# A helical minibinder against a bacterial plasmid stabilization protein

Our target, a bacterial plasmid stabilization system protein: MRVDWTATALSDLDAIHAFIAADSPHYATAVVDRFTARCTQISAFPYSGEMVPEYQREDIREVLEYSYRMIYLVAQPVTWVLAVVHGAKPLPETPPTP

Our starting binder, 78 residues long: MSELEKKFEAIRKEYREKRRKVREAEEEYLARGGTPAAMRKFLEANEAIEEERVAKVKEILGGPDDEETEEVIWKVAP

The site spanned a helical face of the target, from Phe19 to Gln41, and a neighboring stretch of strands and loops around Tyr66 and His86. The binder's first helix reached toward His86, its second lay across Phe19, Tyr27 and Tyr66, and its third sat near Gln41.

Every structure here was computed, and every verdict on binding is a prediction drawn from a modeled interface. In each round, a script mutated the current lead, our best design up to that point.

## The second helix and its surroundings

We began with E50H. The binder's Glu50, in the second helix, only grazed the target's Arg34. Benchmarked against the starting design, the variant ranked lower for predicted binding, and we dropped it. It could not be placed on the target with confidence, so we had no new contacts to read. Losing a negative charge near an arginine may have mattered, but that is a guess.

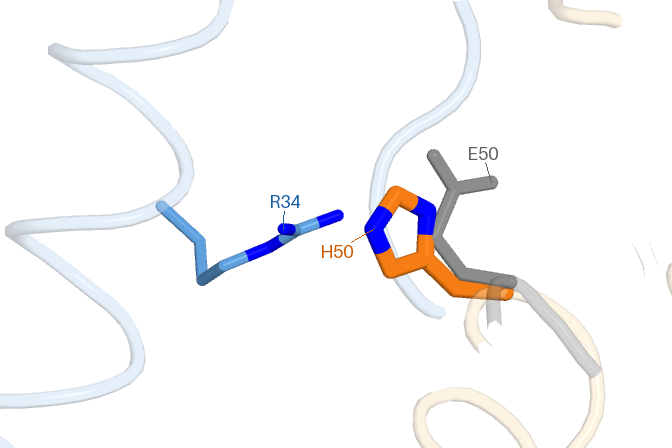
E50H beside the target's Arg34, with the old side chain in gray, the new one in orange and the target in blue. In every panel, a dashed line is a polar contact in that particular model; a bond that most other predictions lack is treated as absent in the text.

Round two brought G34L/N46F. Gly34, in the loop between the binder's first two helices, had no stable contact, while Asn46 rested against the target's Tyr66. Should the binder carry both, the model said, its affinity would rise, and this became the current lead. Leu34 brushed the target's Phe19, and Phe46 covered Ser67 as well as Tyr66. Extra buried surface could explain the gain, though neither mutation was tested alone.

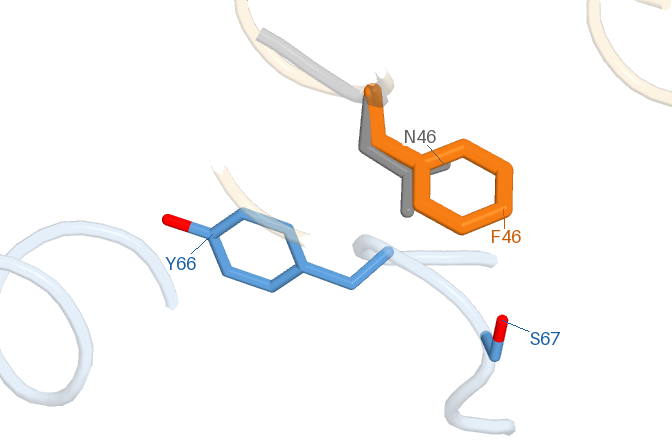
N46F with the target's Tyr66 and Ser67.

Next came L4R, early in the first helix, where Leu4 made no lasting contact with the target. With it introduced, predicted affinity held steady, so we kept the leucine. The arginine found no partner either, presumably lying too far from the site.

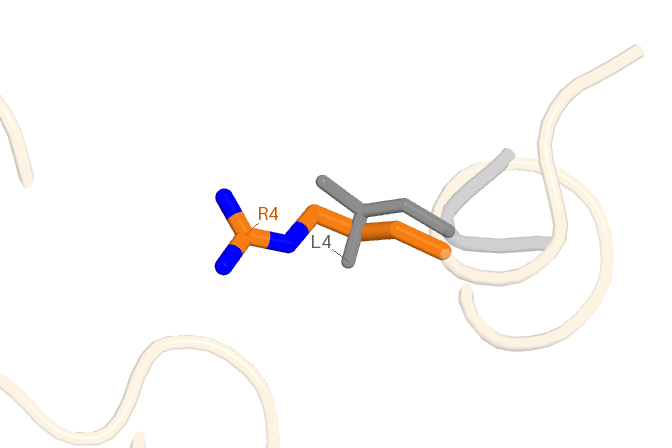
L4R, with the old binder laid onto the new pose and no target residue near enough to draw.

F46Q then replaced the ring lying against the target's Tyr66 and Ser67. Given this mutation, the binder was predicted to bind no differently, and Phe46 stayed. Glutamine still leaned on Tyr66 and hydrogen-bonded to Ser67, so an aromatic ring appeared optional here.

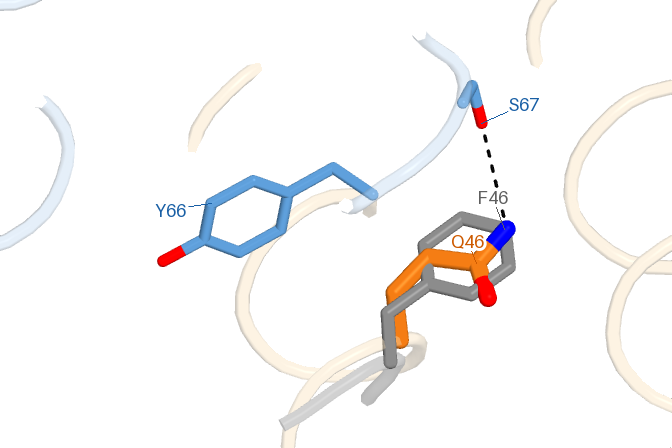
F46Q with the target's Tyr66 and Ser67.

Round five paired L30T/A37R. Leu30, in the first helix, lightly touched the target's His86 and Ala88, and Ala37, in the second, just reached its Asp23. The prediction flagged the pair as probably indistinguishable from the current lead, which stood. Thr30 lost touch with the target, while Arg37 formed a salt bridge with Asp23. Perhaps the effects canceled, or perhaps both were small, as exposed salt bridges often are.

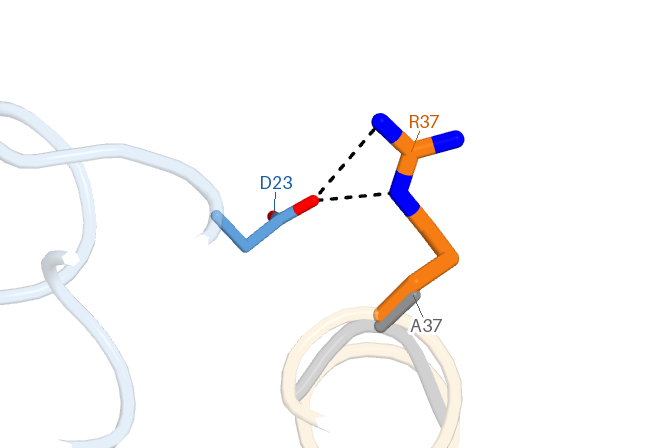
A37R with the target's Asp23.

## The third helix, then back to the second

E70P/E71Q altered neighboring glutamates in the third helix, both resting on the target's Phe45. Set against the current lead, the variant ranked equally for predicted binding and was not kept. Pro70 no longer made steady contact, while Gln71 stayed on Phe45. Neither negative charge seemed important.

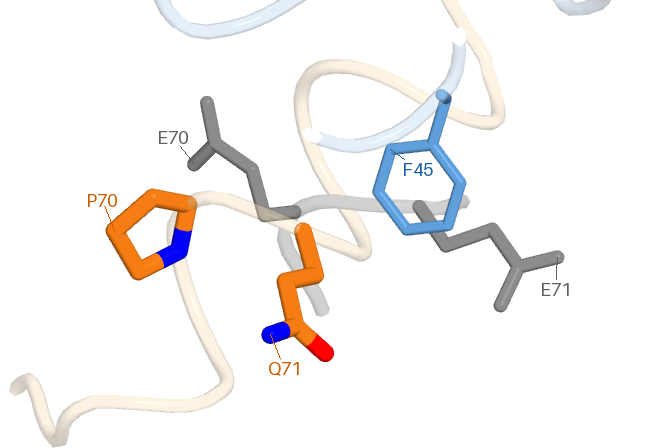
E70P/E71Q with the target's Phe45.

A37P revisited the alanine that skimmed the target's Asp23. Were the binder to carry it, affinity was expected to hold steady, so Ala37 remained. Proline made the same glancing contact. It tends to fit near the start of a helix, which may be why it did no harm.

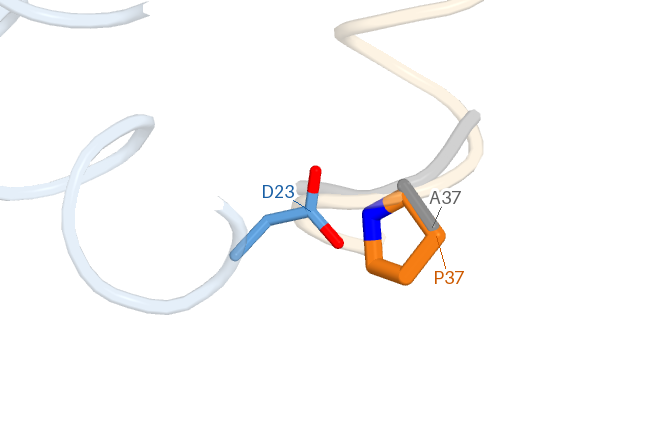
A37P with the target's Asp23.

With F46T we returned to the phenylalanine on the target's Tyr66 and Ser67. Once threonine was in place, computed affinity stayed level, and the current lead was unchanged. Thr46 touched only Tyr66. Three quite different side chains had now performed alike, which cautions us against crediting round two to the ring.

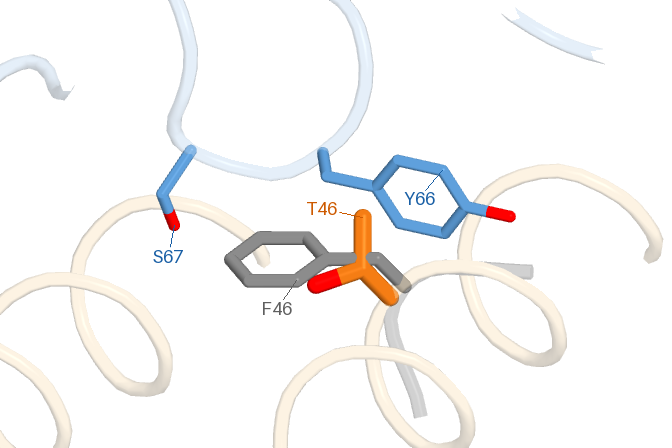
F46T with the target's Tyr66 and Ser67.

## Around the target's His86

Round nine tried L30Y, at the leucine that brushed the target's His86 and Ala88. Given tyrosine, the binder was predicted to bind far better, and we had a new current lead. Tyr30 settled against His86, Ala88 and Lys89, and the binder's Arg23 gained contact with the target's Leu64. The long, flat side chain probably covered a surface that leucine hardly reached and threonine missed, with a hydroxyl suited to its polar surroundings.

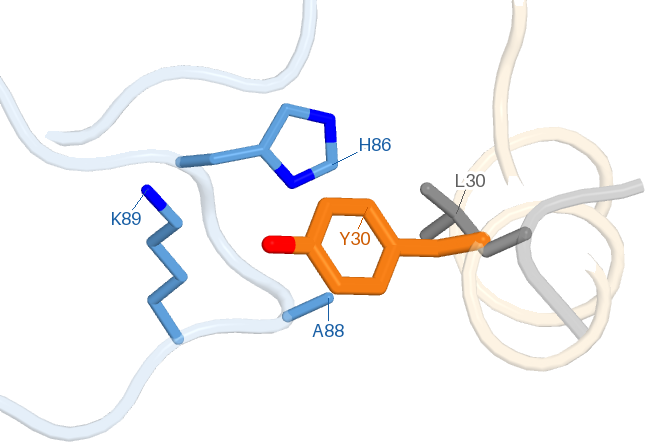
L30Y with the target's His86, Ala88 and Lys89.

Then came E27G/L34H. The binder's Glu27 lay against the target's Gly87 and Ala88, and its Leu34 skimmed Phe19 and His86. This pair was flagged as probably looser than the current lead in the prediction, and we discarded it. Gly27 lost its hold on the target, and His34 merely grazed Phe19. Glycine removes packing and tends to destabilize helices, making it a plausible cause, but the histidine may share responsibility.

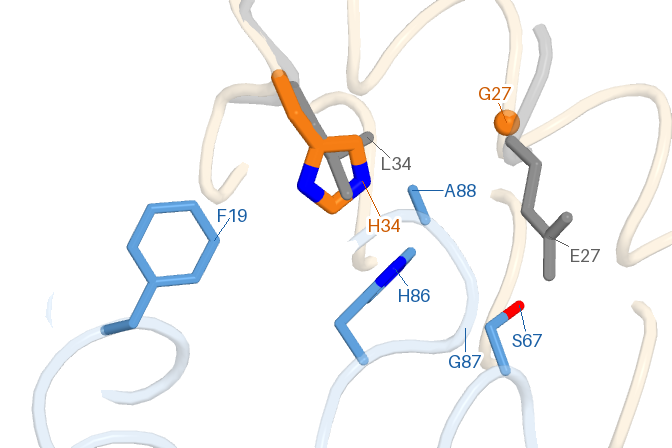
E27G/L34H with the target's Phe19, Ser67, His86, Gly87 and Ala88.

## Across the helical face and the loops

W74F took us to the third helix. Trp74 spread over the target's Arg34, Ala37, Arg38, Thr40 and Gln41, and made a backbone hydrogen bond with Gln41. Compared with the current lead, the variant ranked higher for predicted binding and replaced it.

Phe74 touched only Thr40 and Gln41. Elsewhere, though, the binder's Glu47 gained a salt bridge with the target's Arg34, its Arg23 hydrogen-bonded to the backbone of Tyr66, and its Arg19 no longer sat near the like-charged Arg38. The smaller ring may have let the whole binder seat more comfortably.

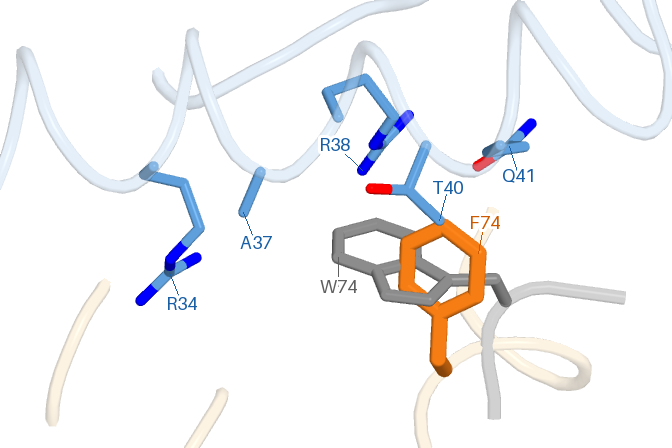
W74F with the target's Arg34, Ala37, Arg38, Thr40 and Gln41.

E26D shortened a first-helix glutamate that both touched and hydrogen-bonded to the target's Ser67 and His86. Should the binder carry it, affinity was predicted to fall, so we retained Glu26. Aspartate preserved the hydrogen bonds but no longer rested against His86. Since the charge was unchanged, reach probably mattered, perhaps along with aspartate's poorer fit in helices.

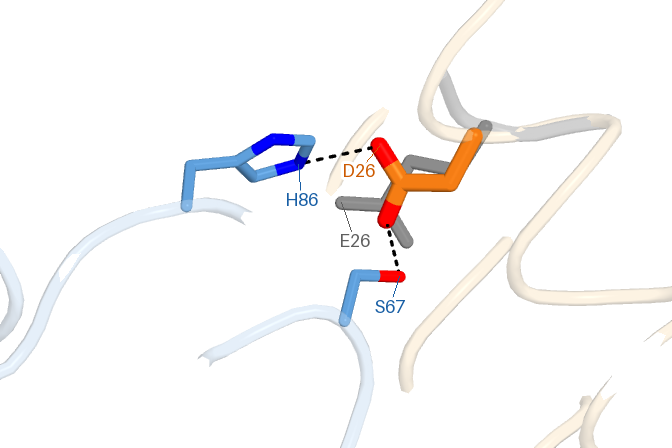
E26D with the target's Ser67 and His86.

Round thirteen combined M39L/F74M. Met39, in the second helix, nestled among the target's Phe19, Ile20 and Tyr68, while Phe74 sat on Thr40 and Gln41. With both introduced, modeled affinity fell, and the pair was set aside. Leu39 missed Tyr68, Met74 kept the phenylalanine's partners, and the binder's Arg23 lost Leu64 and Tyr66. Branched leucine may lack methionine's reach, although we could not separate the two mutations.

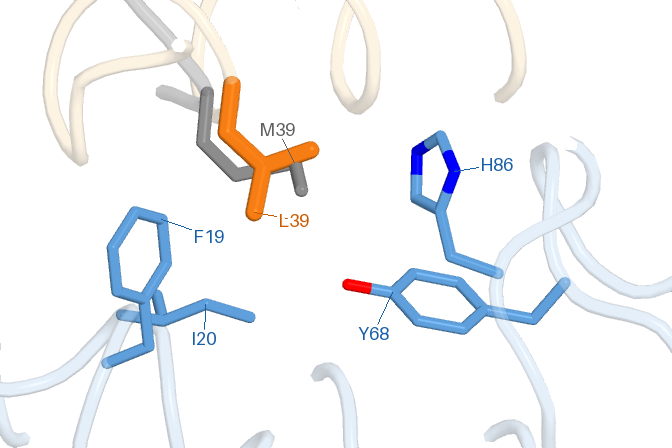
M39L with the target's Phe19, Ile20, Tyr68 and His86.

E71L changed a third-helix glutamate that by now had no consistent target contact. Given leucine, the binder would likely bind no differently, according to the model, and Glu71 stayed. Leu71 also went without a partner, so its hydrophobic surface apparently had nothing to bury against.

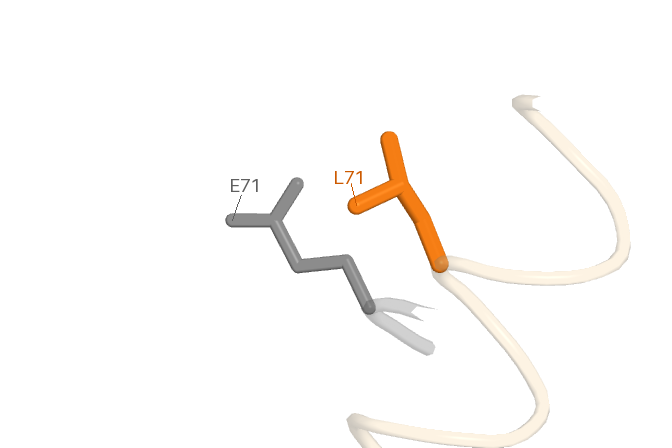
E71L, with no target residue near enough to draw.

E27Q/L34M returned to the binder's Glu27, on the target's Gly87 and Ala88, and its Leu34, at the fringe of Phe19 and His86. The prediction marked it as probably on a par with the current lead, which we kept. Gln27 held on to Ala88, and Met34 pressed against Phe19. Taken with round ten, this suggested that position 27 benefited more from having a side chain than from its charge, though both comparisons also changed position 34.

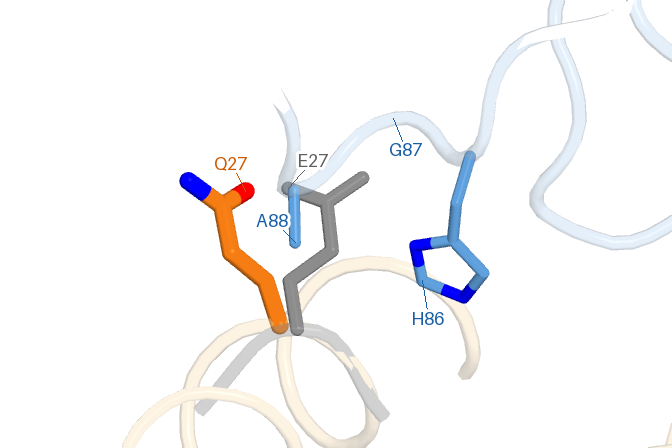
E27Q with the target's His86, Gly87 and Ala88.

P78S altered the binder's C-terminal residue, which made a backbone hydrogen bond with the target's Arg38. Benchmarked against the current lead, it ranked the same for predicted binding and was not adopted. Ser78 lost that bond and only brushed Gln41, so the bond probably contributed little.

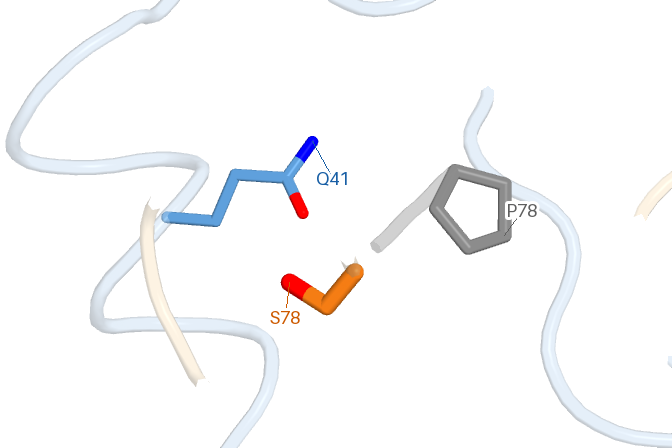
P78S near the target's Gln41, with the old binder laid onto the new pose.

Round seventeen tried R23K/E44D. The binder's Arg23 lay against the target's Leu64 and Ser67 and hydrogen-bonded to the Tyr66 backbone, while its Glu44 rested on Tyr27. Were the binder to carry both, affinity was predicted to fall sharply, so the current lead stood.

Lys23 made no stable contact, whereas Asp44 hydrogen-bonded to Tyr27. Neighboring contacts slipped too, including the binder's Glu27 against Gly87. Lysine keeps the charge but lacks arginine's broad, flat hydrogen-bonding group, making it the likelier cause, though it was never tested alone.

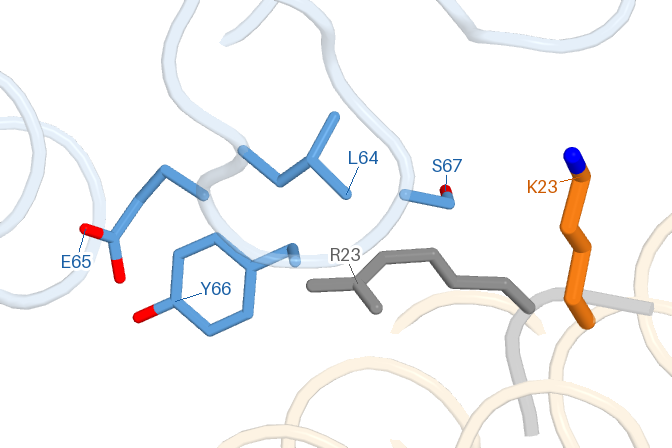
R23K with the target's Leu64, Glu65, Tyr66 and Ser67.

## What this target wants

The best design carried L30Y/G34L/N46F/W74F. It ranked far above the start for predicted binding, with a confidently modeled interface.

Its sequence: MSELEKKFEAIRKEYREKRRKVREAEEEYYARGLTPAAMRKFLEAFEAIEEERVAKVKEILGGPDDEETEEVIFKVAP

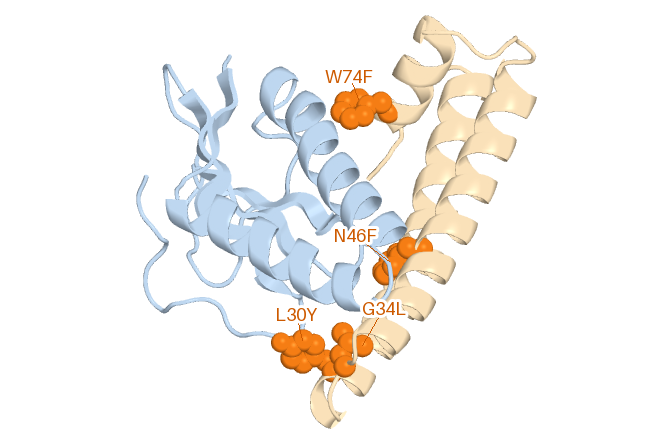
The final complex, with the target in pale blue, the binder in pale orange and the side chains that differ from the start as orange spheres.

On the binder's first helix, the predictions favored a large aromatic at 30, with tyrosine covering the target's His86, Ala88 and Lys89. They also favored full-length Glu26 against Ser67 and His86, and probably Arg23 along Leu64 to Ser67. Position 27 accepted glutamate or glutamine.

On the second helix, Pro36, Met39 and Leu43 supplied hydrophobic contact across the target's Phe19, Ile20 and Tyr27. The binder's Arg40 paired with Asp23, and its Glu47 with Arg34. Of these, only Met39 was varied, so the others' roles rest on the modeled structure. On the third helix, phenylalanine was preferred to tryptophan at 74, over the target's Thr40 and Gln41.

Binder positions 4, 37, 46, 70, 71 and 78 tolerated what we tried, and 34 took leucine or methionine. The predictions argued against histidine at 50 and aspartate at 26 and, less directly, against lysine at 23, glycine at 27 and combining Leu39 with Met74. Above all, they favored side chains with the right reach and shape, and keeping the same charge was no guarantee of that.